Side-chain substitutions in a nanobody against a bacterial Clp protease subunit

The nanobody covered a largely helical patch on the ATP-dependent Clp protease proteolytic subunit, where hydrophobic side chains lay among charged ones, bordered by loops. Nothing here was measured: every structure and outcome was a computed prediction.

Target sequence: MEPFHIGGQIAEGTDNAIFDAVARKIANGYRELTLTINSTGGCVGTSIAIYSMLRSLPIPVTTYVIGTCQSAAVLIFLAGSKRLITPSSTLMTHGPARQTSQSITLEVAEQIVEALKCDHHAMATIISERLGIDHDGALQYILSEHWFSAEEATKAKFATEISELCHESPILR

Starting nanobody: QVQLVESGGGLVQAGGSLRLSCAASGSISKQFLVGWYRQAPGKQRELVAAIFSGSNTFYADSVKGRFTLSRDNAKNTVYLQMNSLKPEDTAVYYCNVLQKTDYWGQGTQVTVSS

Predicted starting complex, target first:
Amino acid sequence: MEPFHIGGQIAEGTDNAIFDAVARKIANGYRELTLTINSTGGCVGTSIAIYSMLRSLPIPVTTYVIGTCQSAAVLIFLAGSKRLITPSSTLMTHGPARQTSQSITLEVAEQIVEALKCDHHAMATIISERLGIDHDGALQYILSEHWFSAEEATKAKFATEISELCHESPILR
Amino acid sequence: QVQLVESGGGLVQAGGSLRLSCAASGSISKQFLVGWYRQAPGKQRELVAAIFSGSNTFYADSVKGRFTLSRDNAKNTVYLQMNSLKPEDTAVYYCNVLQKTDYWGQGTQVTVSS
Repeated sequence: MEPFHIGGQIAEGTDNAIFDAVARKIANGYRELTLTINSTGGCVGTSIAIYSMLRSLPIPVTTYVIGTCQSAAVLIFLAGSKRLITPSSTLMTHGPARQTSQSITLEVAEQIVEALKCDHHAMATIISERLGIDHDGALQYILSEHWFSAEEATKAKFATEISELCHESPILR
Repeated sequence: QVQLVESGGGLVQAGGSLRLSCAASGSISKQFLVGWYRQAPGKQRELVAAIFSGSNTFYADSVKGRFTLSRDNAKNTVYLQMNSLKPEDTAVYYCNVLQKTDYWGQGTQVTVSS
């Protein structure tokens, strides 16, 4: 139960925990998966790894926002072929940032810019593909902070359907 | 339509090694998962090791550090290198390929004597 849920921040190692949980569920005979999400985001690289692995699976994956889905967590949400969101849930997109405690020389600044461009490109590519919009449209969602209600996230095609958790969820009952 | 042929099982003394092979033929999609399962007499079949299409691997706790999963994409073959074998590793080992449905090999017996 708990291993197939992303709660809180996405940190180093979250991808391995999800990979292990997927393997165990498939070994136990599951031929469809539901991953629940209540996260403010975190590491972009880890989130992309989870996205990529879930997209590679030969079985249907449903992702299900049951609280909030923010920042890098949106990338994981977008891995689902079905993307459910509870009516009270929120979703937020914004661009990746990089922290530094070092003095910023010209060389460091150029490297930070290149890394951020790669991060923005990767995020916009995922959003573009999963929402079915062009790359420039996808980029607009991450150039500034955007908050969505469940209805707004569904209208924008981040979610595919609004659904109450207690209704048909087999995930932990 | 996937056909799986397993080989490499046999009898070995504790501490020894075996290498299992699973050769796949037929229609293999880009999205698939390959796993090795084992079933000892009177026990349920359990996953031993799996490799995802993205080269991520999983190992059961009981075999971690002793077994290594690898693949040769040119030959459509997956290998399970089993080192430091213990009597409790004795089982029939099955290769599984999961696409939209499960495909299973015939199984190969591994027997580890003490």

Numbering ran sequentially along each chain, with no antibody scheme. At the start, binder F52, N56 and F58 in CDR2 covered target F19, V22, A23, R24 and L57, while framework Y37 and L47 rested on target A27. Binder Q31 in CDR1 hydrogen-bonded to the backbone of target R55. In CDR3, binder L98 lay against target R31 and P58, and binder D102 formed a salt bridge with that same arginine. Each trial altered the incumbent, the best design up to that point, and was compared with it.

Trial 1. The substitution of L to I at position 33, in CDR1, was flagged as a large predicted affinity gain. Leucine had only grazed target I26 and P58, whereas isoleucine packed against P58. Branching closer to the backbone probably put its hydrophobic bulk where the proline ring could meet it. I33 was carried forward.

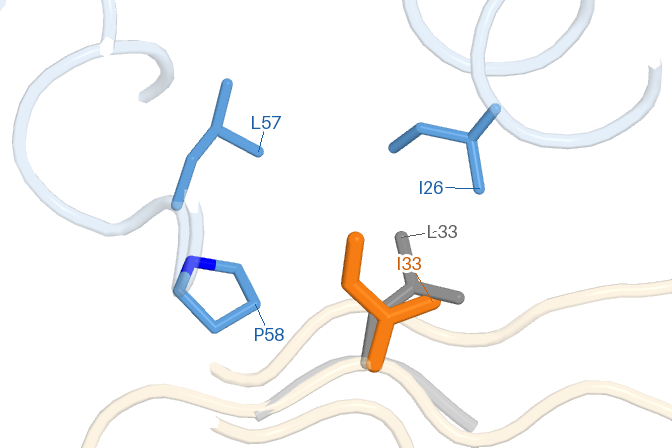
L to I at binder position 33 beside target I26, L57 and P58, with the old side chain gray, the new one orange and target residues blue. Throughout, dashed lines are the polar contacts of just the one model drawn; only those that persist from model to model count as bonds in the text.

Trial 2. F to G at position 58 in CDR2, with L to S at position 98 in CDR3, sent predicted binding far below the incumbent's. Phenylalanine had covered target A23 and R24, and leucine target R31, P58 and I59. The variant could not be placed reliably on the target. Stripping away two hydrophobic side chains was the likely cause, though their shares could not be separated. Both substitutions were dropped.

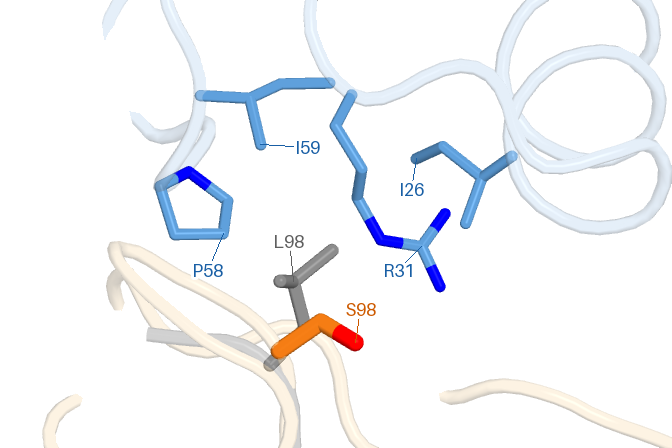
L to S at binder position 98, laid onto the earlier design's pose near target I26, R31, P58 and I59.

Trial 3. F to Y at position 58 was neutral for predicted binding. Tyrosine kept the contact with target A23 but lost that with R24, and its hydroxyl gained no hydrogen bond to the target. An aromatic ring over the small alanine apparently sufficed to hold the level. The incumbent kept F58.

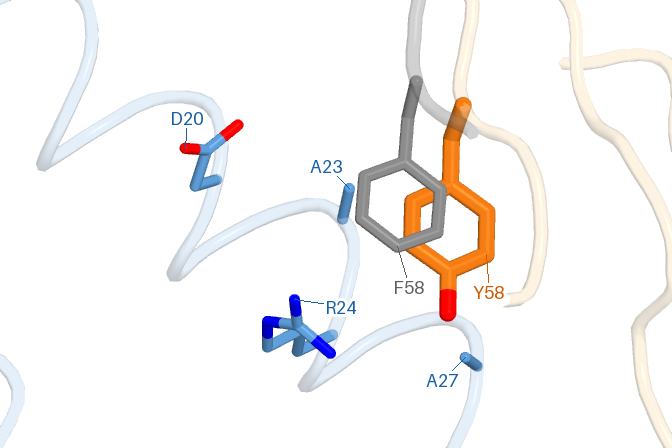
F to Y at binder position 58, with target D20, A23, R24 and A27.

Trial 4. F to W at position 58 registered as a predicted affinity gain. Tryptophan packed against target A23 and R24, as phenylalanine had, and added a hydrogen bond to target D20. The indole offers both a broad face and an NH donor, which plausibly suited a helix with an alanine close to an acid. W58 joined I33 in the incumbent.

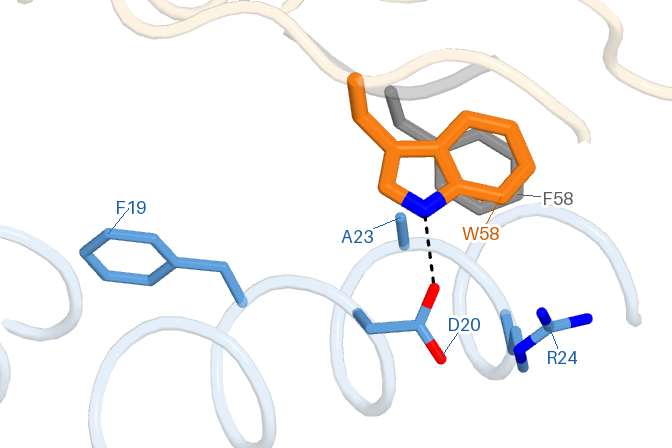
F to W at binder position 58, with target F19, D20, A23 and R24.

Trial 5. With F to K at position 32 in CDR1 and F to Y at position 52 in CDR2, predicted binding fell steeply. Binder F32 had only brushed target P58, while F52 had sat against target V22 and L57. No dependable binding arrangement emerged. A hydroxyl may have been unwelcome among those hydrophobic residues, or lysine may have disturbed CDR1, but the pairing left this open. Neither was kept.

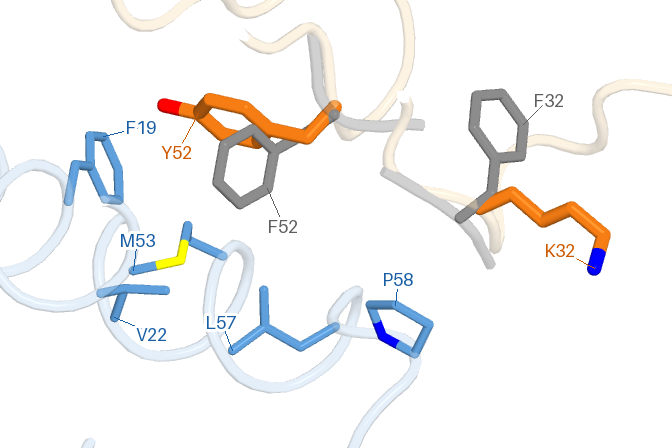
F to K at binder position 32 and F to Y at 52, laid onto the earlier design's pose near target F19, V22, M53, L57 and P58.

Trial 6. F to Y at position 32, together with L to M at position 98, was strongly unfavorable for predicted binding. Tyrosine skimmed target P58 as phenylalanine had. Methionine retained leucine's contacts with target R31, P58 and I59 and reached I26, which binder F52 now also met. These contacts did not explain the loss, and neither substitution could be singled out. The incumbent stood.

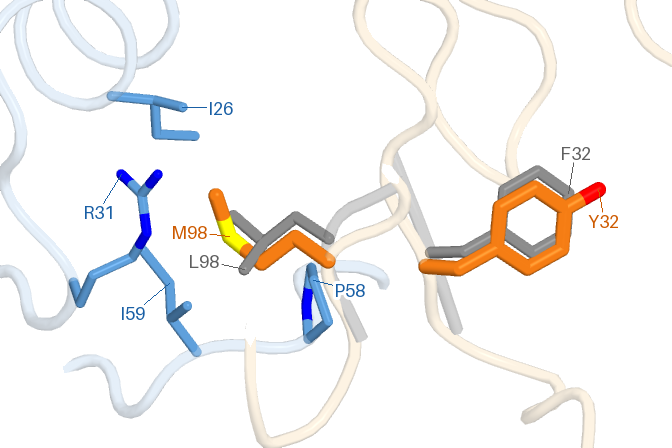
F to Y at binder position 32 and L to M at 98, with target I26, R31, P58 and I59.

Trial 7. I to R at position 33 was flagged as a large predicted affinity loss. Isoleucine had fitted against target P58, but with arginine the complex had no trustworthy structure. A long, charged side chain was probably hard to accommodate at a compact nonpolar contact. I33 stayed.

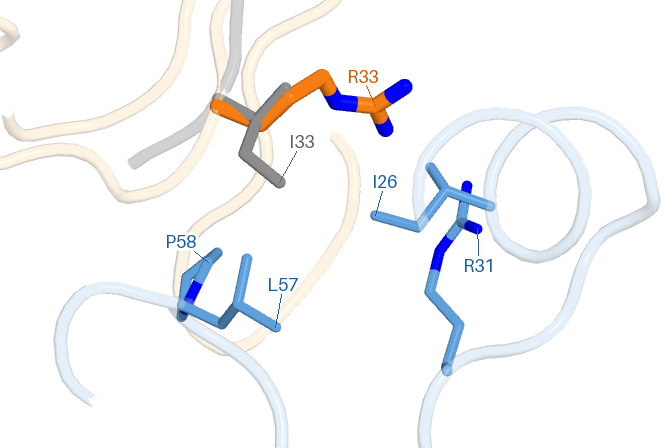
I to R at binder position 33, laid onto the earlier design's pose near target I26, R31, L57 and P58.

Trial 8. W to M at position 58 put predicted binding well below the incumbent's. Methionine lay against target F19, D20 and A23, but gave up tryptophan's hydrogen bond to D20 and its packing against R24. A flexible chain seemed a poor replacement for a flat, rigid ring, even though it was hydrophobic and still reached the helix. W58 remained.

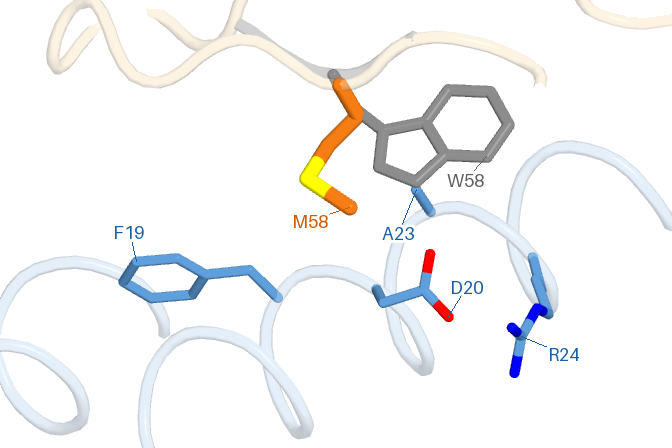
W to M at binder position 58, with target F19, D20, A23 and R24.

Trial 9. L to N at position 98 was highly unfavorable for predicted binding. Leucine's packing against target R31, P58 and I59 gave way to a complex with no settled arrangement. Asparagine is close to leucine in size, so the likely problem was its polar amide, which is costly to bury without hydrogen-bond partners. It was discarded.

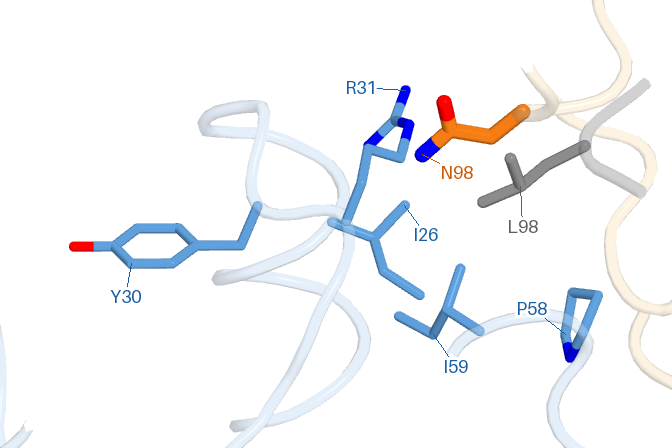
L to N at binder position 98, laid onto the earlier design's pose near target I26, Y30, R31, P58 and I59.

Trial 10. L to Y at position 98 came out as a large predicted affinity loss. The variant's placement was again uncertain, leaving no new contacts to read. Tyrosine may have been too bulky for the space leucine filled among target R31, P58 and I59. Alongside the asparagine result, this suggested that both shape and nonpolar character mattered. L98 was retained.

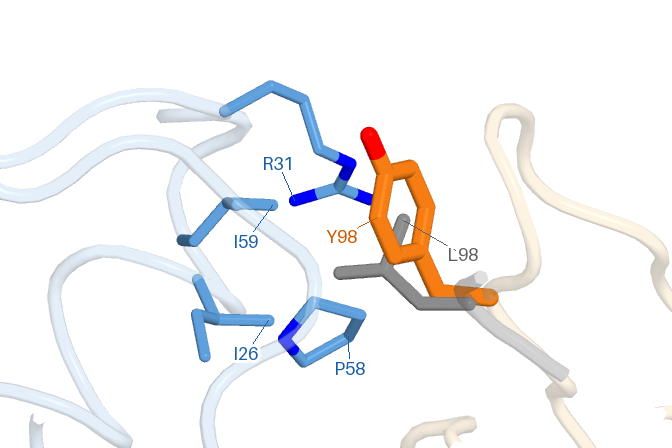
L to Y at binder position 98, with target I26, R31, P58 and I59.

Trial 11. T to I at position 57 and W to Y at position 58, both in CDR2, left predicted binding about level with the incumbent's. Threonine had made no lasting target contact, and isoleucine just reached target F19. Tyrosine covered target F19 and A23 but lost the D20 hydrogen bond and R24 packing. Meanwhile, binder F52 traded target V22 for I26, and binder S53 hydrogen-bonded to the backbone of target S56. These additions may have offset the loss of tryptophan's contacts. The pair was not adopted.

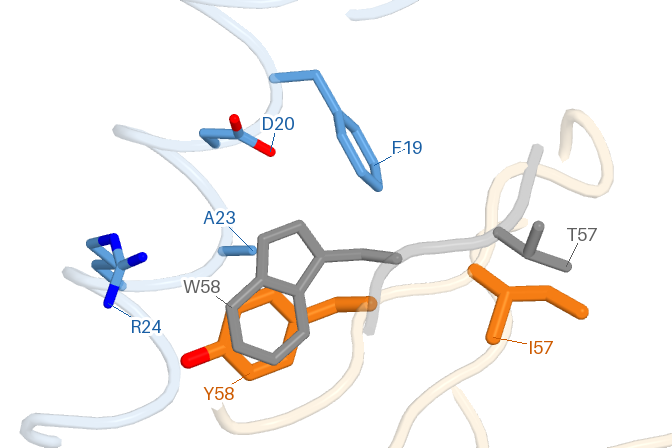
T to I at binder position 57 and W to Y at 58, with target F19, D20, A23 and R24.

Trial 12. I to Q at position 33 was very unfavorable for predicted binding. Where isoleucine had packed against target P58, glutamine yielded no reliable complex. Since glutamine is uncharged, arginine's charge was probably not the whole problem at this position. With leucine also trailing isoleucine, the site appeared to prefer a compact hydrophobe of a particular shape. I33 was kept.

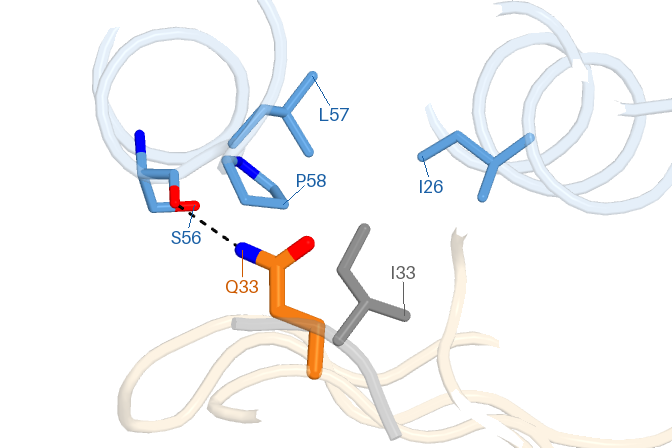
I to Q at binder position 33, laid onto the earlier design's pose near target I26, S56, L57 and P58.

Trial 13. N to R at position 56 in CDR2, combined with D to E at position 102 in CDR3, was flagged as a predicted affinity gain. Asparagine had by now only a faint contact with target F19, whereas arginine lay against that ring and hydrogen-bonded to target N16. Glutamate preserved aspartate's salt bridge with target R31. Binder Y37 gained a hydrogen bond to the same arginine, while binder F52 lost target V22. The longer reach of either new side chain could have helped, and both were carried forward.

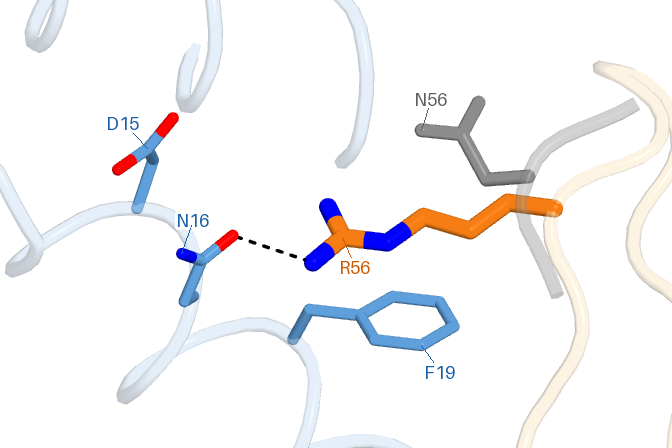
N to R at binder position 56, with target D15, N16 and F19.

Trial 14. F to L at position 52 lowered predicted binding relative to the incumbent. Phenylalanine had spanned target F19, A23, I26 and L57, and leucine held only F19. The smaller side chain presumably could not bridge the hydrophobic surface between the helix and the neighboring loop. F52 stayed.

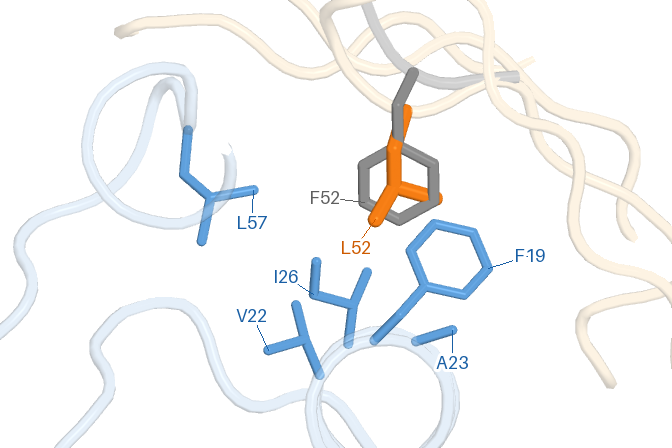
F to L at binder position 52, with target F19, V22, A23, I26 and L57.

Trial 15. R to H at position 56 was sharply unfavorable for predicted binding. Histidine still packed against target F19, but the hydrogen bond to target N16 disappeared, as did the one from binder Y37 to target R31. Covering F19 was apparently not enough, and arginine's long reach to a polar partner probably mattered. R56 was retained.

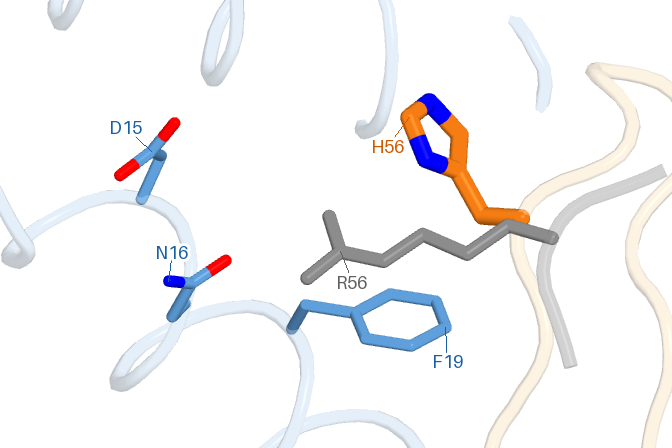
R to H at binder position 56, with target D15, N16 and F19.

Trial 16. F to L at position 32 registered as little change in predicted affinity. Both side chains merely grazed target P58, and binder Q31 lost its own packing against that proline at no evident cost. This peripheral position did not seem to need an aromatic ring. The incumbent kept F32.

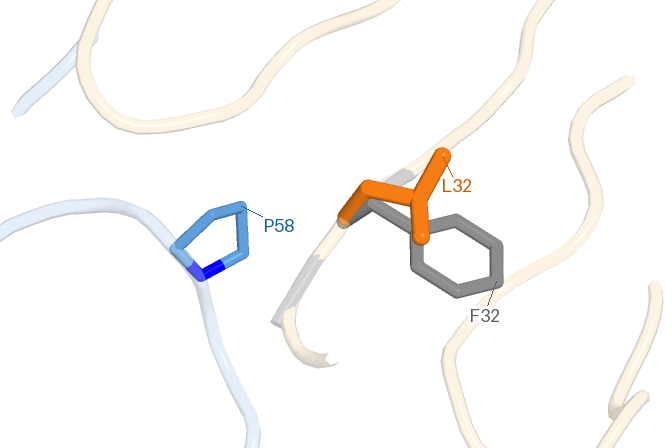
F to L at binder position 32, with target P58.

The best design overall came from trial 13. It carried I33, R56, W58 and E102, and its predicted binding was far better than that of the starting nanobody. Its confidently modelled interface also included a salt bridge between the unchanged framework residue D61 and target R24.

Final nanobody: QVQLVESGGGLVQAGGSLRLSCAASGSISKQFIVGWYRQAPGKQRELVAAIFSGSRTWYADSVKGRFTLSRDNAKNTVYLQMNSLKPEDTAVYYCNVLQKTEYWGQGTQVTVSS

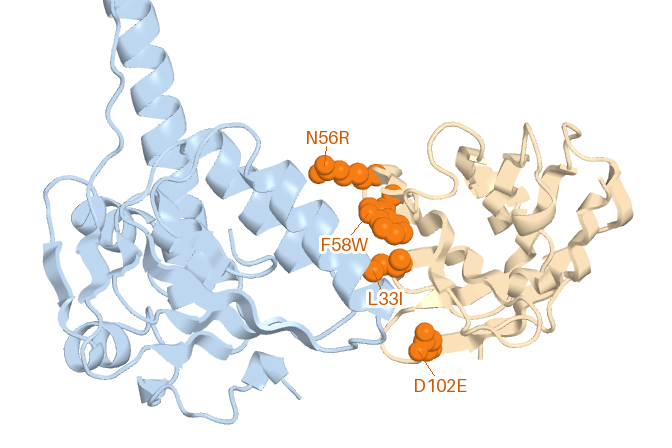
The whole final complex, with the target pale blue, the binder pale orange and side chains that differ from the start as orange spheres.

For this target, the predictions favored a closely fitted hydrophobic center with polar contacts around it. The center called for isoleucine at binder position 33 against target P58, phenylalanine at 52 across target F19, A23, I26 and L57, and leucine at 98 against target R31 and I59. Binder position 58 favored an aromatic ring over target A23, with tryptophan, which also bonded to D20, the best single substitution. Around these, the preferred design had arginine at 56 reaching target N16 and an acid at 102 paired with target R31, although glutamate's advantage over aspartate was never isolated.

The predictions argued against long polar side chains at binder position 33, asparagine or tyrosine at 98, leucine at 52, methionine at 58 and histidine at 56. Substitutions tried only in losing pairs remained suspect without being individually to blame. Touching more target residues did not by itself improve predicted binding, which seemed to depend on matching each side chain's shape and polarity to its site.